The target is flagellar protein FliL from Planctomycetales.

Target sequence: MNPSPQKKMLRRVGGSLYAWVGLVALVGCGGSSDTKLSAYLEELEFEAPLESVDYVSLGDFRIPLAIRVSDDVREPPIWVRVKFSLLAEVDPQDRKAVNEALKRYDGPLRDAVIRICRRTTPDELSDPRLSAMKARFADAAKPLLGDRRLRQLIIDKFIYEPL

Starting binder: MTEEERADKARYEKMNLAQLEAAWQENRALFKEAKRLQKEQGSTPELIALSRKYYKRMLIIQMIFENKDLNEQFSKRLLGL

In silico complex, binder last:
Amino acid sequence: MNPSPQKKMLRRVGGSLYAWVGLVALVGCGGSSDTKLSAYLEELEFEAPLESVDYVSLGDFRIPLAIRVSDDVREPPIWVRVKFSLLAEVDPQDRKAVNEALKRYDGPLRDAVIRICRRTTPDELSDPRLSAMKARFADAAKPLLGDRRLRQLIIDKFIYEPL
Amino acid sequence: MTEEERADKARYEKMNLAQLEAAWQENRALFKEAKRLQKEQGSTPELIALSRKYYKRMLIIQMIFENKDLNEQFSKRLLGL
Repeated sequence: MNPSPQKKMLRRVGGSLYAWVGLVALVGCGGSSDTKLSAYLEELEFEAPLESVDYVSLGDFRIPLAIRVSDDVREPPIWVRVKFSLLAEVDPQDRKAVNEALKRYDGPLRDAVIRICRRTTPDELSDPRLSAMKARFADAAKPLLGDRRLRQLIIDKFIYEPL
Repeated sequence: MTEEERADKARYEKMNLAQLEAAWQENRALFKEAKRLQKEQGSTPELIALSRKYYKRMLIIQMIFENKDLNEQFSKRLLGL
């Protein structure tokens, strides 16, 4: 059974205005006066375009890093564990396809994320917006999950823990 | 994490994004200067400690900034701004 997907999300909820607009049972009769009334009422319903997005978790990461801030190899690195959650912002219509791709490519994706973190320079790691790292994560994820399916990647709950 | 680093973190957690950006820029400048001195004068224990101190502050500021910035972006989307 294919339910009509136009419900729930709409404004007929918020604001309790629905009793107000004189909710009329829609009669699916073609060509009658009641059809004109139904069309008029639908036109009166304020339906702003919904730009909804979904989020798909790409995983949680706990990656030990050795950060070398000096060219002198005798100086010990700064040992940290980087922890974060990686989320993909996707159109709702793509959620299922992204989840299916993630099931197939989770291993390669995790490997790429780890390698990117380990190749990121100390300056890039300290960037308050993590711009370079985010861009590299996106470049790695798009071929695996679909170039046009990912709106952006979000690094959530980013933490450095001293080791 | 040292007592000093915990105190730094607690202080930075009270700052807004503009204050965090300024603190980050200040510590980055100090880090770059300490690195420059290491190249000119050699990597003394004192200069190594300074460069590591300032870099660790940059990391503390960065993780606080990133989380606050994300929360503000998310709040703007909920409010339609």

Every structure and binding outcome here is a computed prediction, not a measurement.

## Candidate 1

If S43D+Y55F+L59R+N67H is tested, it should come out behind its parent, the starting binder. F55 lacks the hydroxyl that hydrogen-bonds to the backbone of target P122, R59 leaves target S126, and H67 loses a hydrogen bond to the backbone of target F158. New contacts from loop residue D43 to target S70 and D71 apparently do not compensate.

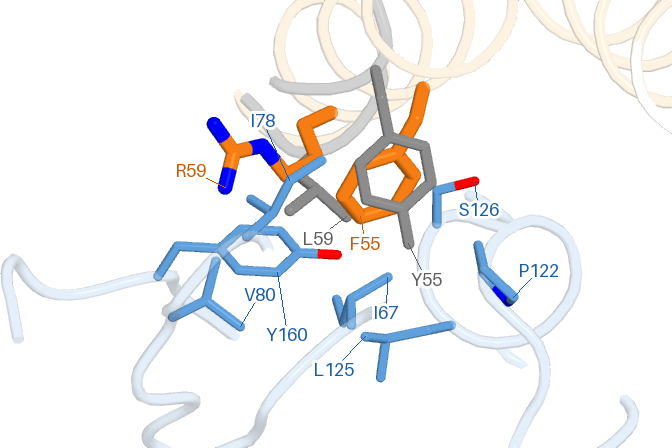
Y55F and L59R near target P122, S126 and Y160, with old side chains gray, new ones orange and target residues blue. Dashes in these pictures mark polar contacts in a single prediction; only those that persist from model to model count as bonds in the text.

## Candidate 2

Set against the parent, M1Q+K32Q+L59V+R77K shows inferior predicted binding. Q32 and K77 give up salt bridges to target D123 and E89, respectively, while V59 trades target S126 for V80 and P162. The lost charge pairs may matter, but their effect is not isolated.

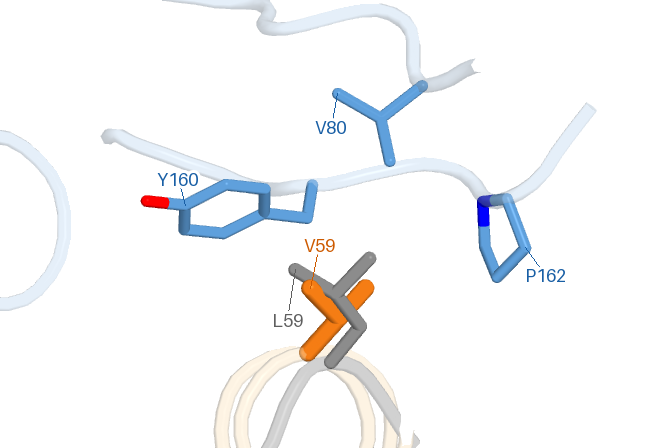
L59V near target V80, Y160 and P162, with the old binder overlaid on the new pose.

## Candidate 3

Adding L59V alone is predicted to make binding much weaker. In the binder's third helix, leucine spans target S126 and Y160; valine reaches only Y160, and the binder shifts. The shorter reach probably hurts, although it is unclear why the same substitution fares less badly within candidate 2.

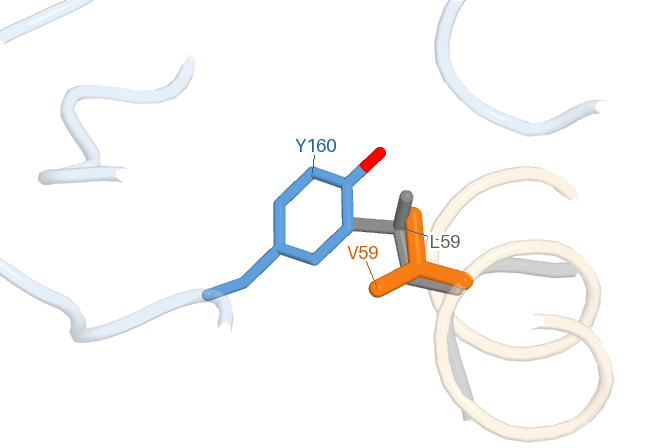
L59V beside target Y160, with the old binder overlaid on the new pose.

## Candidate 4

The predicted outcome of S51M+R52A+Y55A+N67D is a large loss, and the binder can no longer be placed reliably. In the parent, R52 and Y55 together cover target I67, V69, P76, I78 and P122. Two alanines would plausibly leave this nonpolar patch exposed, though the other substitutions may contribute.

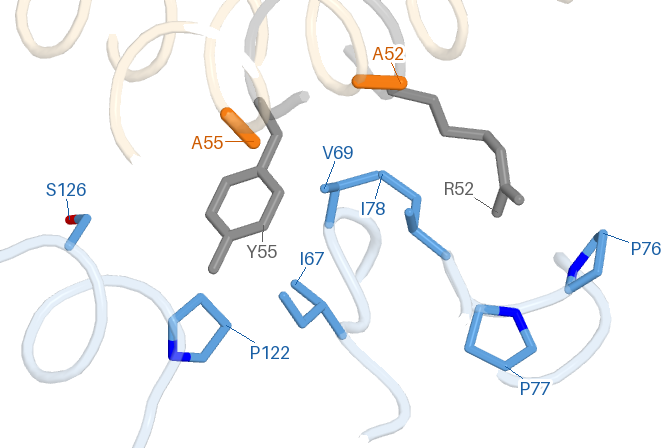
Y55A and R52A with target I67, V69, P76, I78 and P122.

## Candidate 5

If L70E is tested, it should come out level with the parent. Leucine rests against target I154 and D156, whereas glutamate finds no lasting partner, so this third-helix contact seems dispensable. The substitution is not kept.

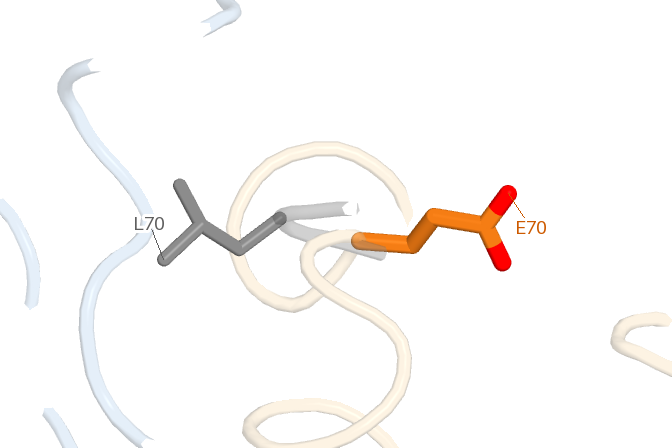
L70E, with the old binder overlaid on the new pose and no target residue close enough to draw.

## Candidate 6

Compared with the parent, Y55M has inferior modelled binding. Methionine preserves the packing against target I67, V69, I78 and P122 but loses the hydrogen bond to the P122 backbone. As with F55 in candidate 1, nonpolar bulk alone appears to be an incomplete replacement for tyrosine.

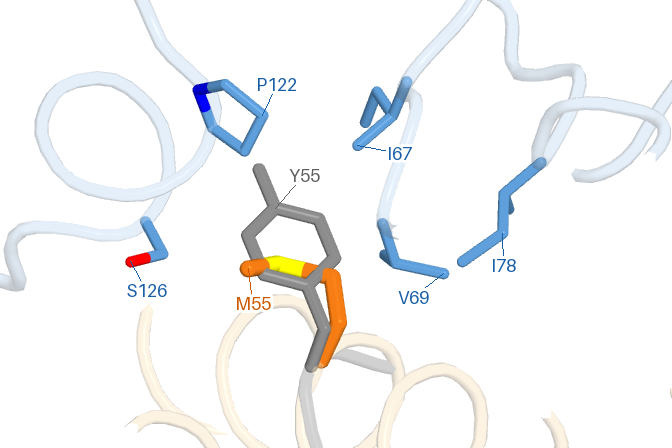
Y55M among target I67, V69, I78 and P122, with the old binder overlaid on the new pose.

## Candidate 7

Adding K39I+L59M+Q62N+F65N is expected to make binding far weaker. M59 leaves target S126, N62 only grazes the surface, and N65 loses the ring's contacts with target P128 and R129. Position 39 has no steady partner either way, so the likely cause is the combined retreat from this target loop.

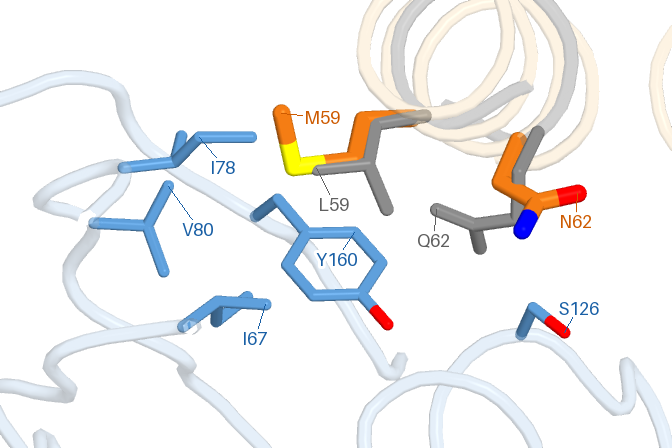
Q62N and L59M near target V80, S126 and Y160, with the old binder overlaid on the new pose.

## Candidate 8

For R52N+Y55Q+K56E+L59I, the computed outcome is a large loss, with no dependable bound arrangement. The parent's R52, Y55 and K56 all lie against target I78. Shorter polar side chains probably cover that isoleucine poorly, but no single substitution can be blamed.

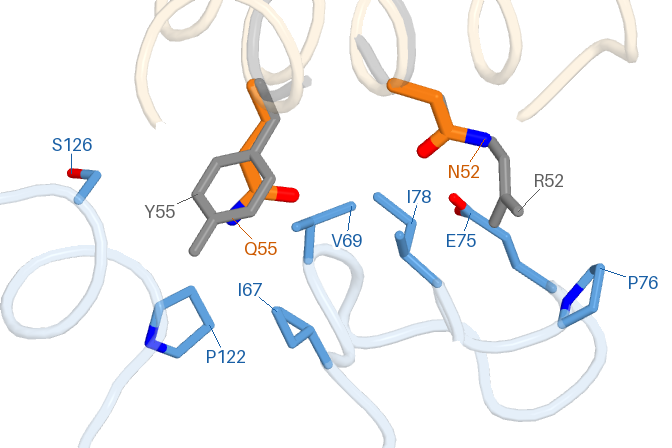
Y55Q and R52N near target P76, I78 and P122, with the variant overlaid on the parent's pose.

## Candidate 9

If E66F is tested, it should come out ahead of the parent. The third-helix glutamate only skims the target, whereas phenylalanine settles against target R129, L130, I155 and F158. An aromatic ring presumably suits this largely hydrophobic site better than a carboxylate, which is costly to remove from water. This candidate becomes the parent.

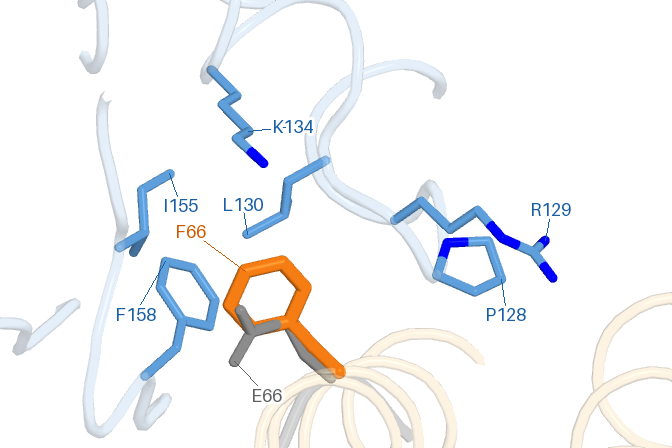
E66F among target P128, R129, L130, K134, I155 and F158.

## Candidate 10

Set against the new parent, K32A+R52S+F74L+G80M is indistinguishable in predicted binding and is not kept. A32 loses the salt bridge to target D123, S52 the hydrogen bond to the backbone of target P76, and L74 the contact with target I154. These interactions may be minor, or offset by new packing from binder Y55 and N67.

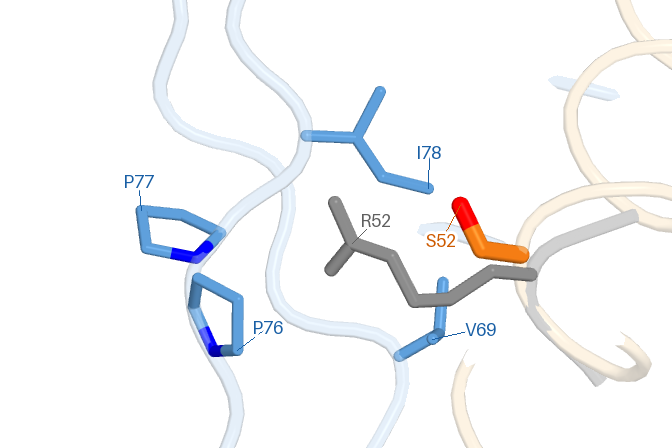
R52S near target V69, P76, P77 and I78.

## Candidate 11

Adding K39A should make no difference to predicted binding. Neither side chain at this second-helix position engages the target consistently, which probably explains the tolerance. The parent stays.

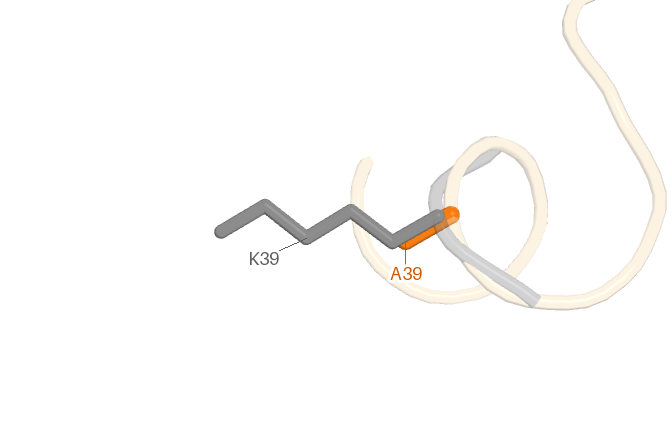
K39A, with the old binder overlaid on the new pose and no target residue close enough to draw.

## Candidate 12

The expected outcome of M1N is no change in engagement. Methionine and asparagine at the binder's N-terminus both merely brush target P162, so little seems to be at stake. M1 is retained.

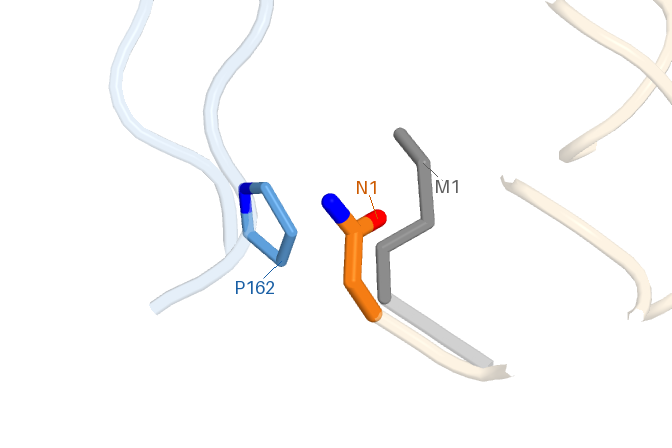
M1N beside target P162, with the old binder overlaid on the new pose.

## Candidate 13

If F66Y is tested, it should finish level with the parent. Tyrosine keeps the ring's contacts and adds a hydrogen bond to the backbone of target I155. That bond may only repay the cost of stripping water from the hydroxyl. F66 stays.

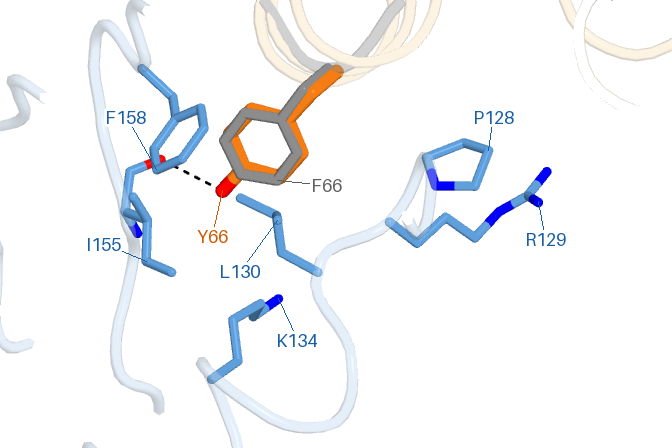
F66Y among target R129, L130, I155 and F158.

## Candidate 14

Compared with the parent, K35Q+S51N+R52Q+Q62A shows superior predicted binding. Q35 gains a hydrogen bond to the backbone of target V69, and N51 gains one to target E75. Q52 preserves arginine's contacts with target P76 and I78, while A62 keeps target S126 and P128 but releases L130 and F158.

As the binder shifts, its Q38 and S43 add hydrogen bonds to target S70, E75 and D72. This polar network plausibly explains the gain, though credit belongs to the substitutions as a set. All four pass into the new parent.

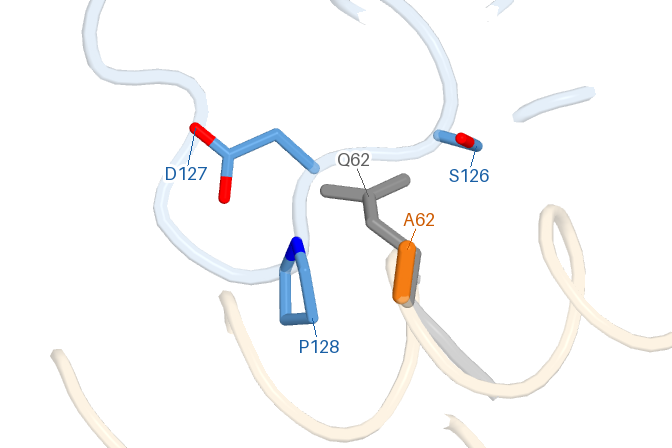
Q62A near target S126, D127 and P128, with the old binder overlaid on the new pose.

## Candidate 15

Adding L59I is predicted to leave binding about the same. Isoleucine, like leucine, touches both target S126 and Y160. Because it shares valine's branching near the backbone, the earlier loss with valine more likely reflects size than branching. The parent keeps L59.

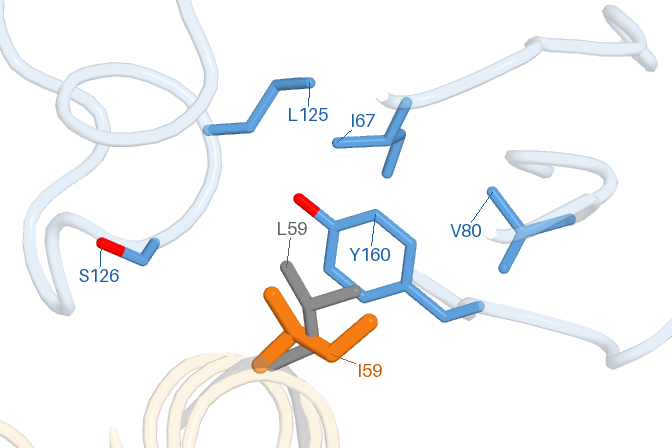
L59I among target I67, V80, L125, S126 and Y160.

## Candidate 16

The modelled outcome of F31Y is no appreciable change. Either ring on the binder's second helix lies against target V69, and the added hydroxyl gains no hydrogen bond to the target. The substitution is not adopted.

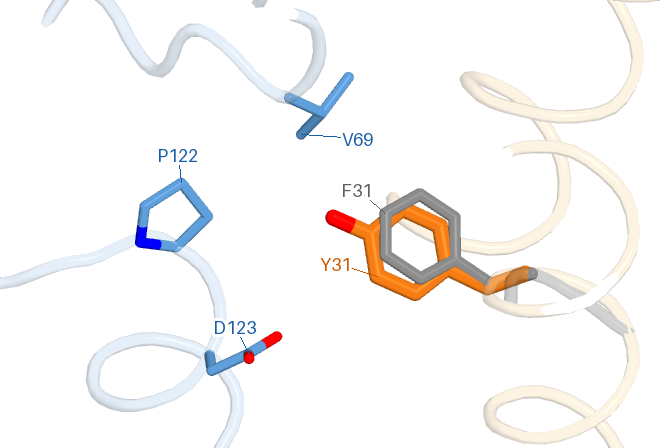
F31Y near target V69, P122 and D123, with the old binder overlaid on the new pose.

## The resulting design

The best design is candidate 14, which carries K35Q+S51N+R52Q+Q62A+E66F and is predicted to bind far better than the starting binder.

Final sequence: MTEEERADKARYEKMNLAQLEAAWQENRALFKEAQRLQKEQGSTPELIALNQKYYKRMLIIAMIFFNKDLNEQFSKRLLGL

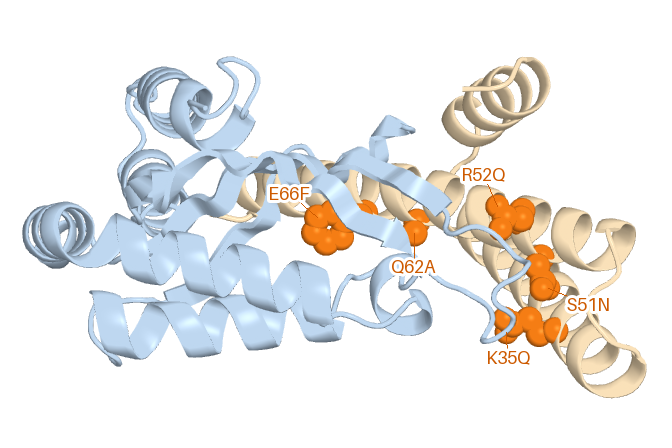
The whole final complex, with the target pale blue, the binder pale orange and side chains that differ from the start as orange spheres.

The predictions favor three anchors on the binder's third helix. Position 55 prefers tyrosine, which covers target I67, V69 and I78 while hydrogen-bonding to the P122 backbone. Position 59 suits leucine or isoleucine, spanning target S126 and Y160. Position 66 benefits from phenylalanine or tyrosine against target L130, I155 and F158.

Evidence from grouped substitutions is less certain, but it favors neutral amides at binder positions 35, 51 and 52, facing the target loop from V69 to P76, and keeping binder F65 against target P128 and R129. Binder positions 1, 31, 39 and 70 tolerate the single replacements tried. The changes to avoid, on these predictions, are removing the hydroxyl or ring at 55, shortening 59 to valine, and exchanging several packing residues at once for small or polar ones.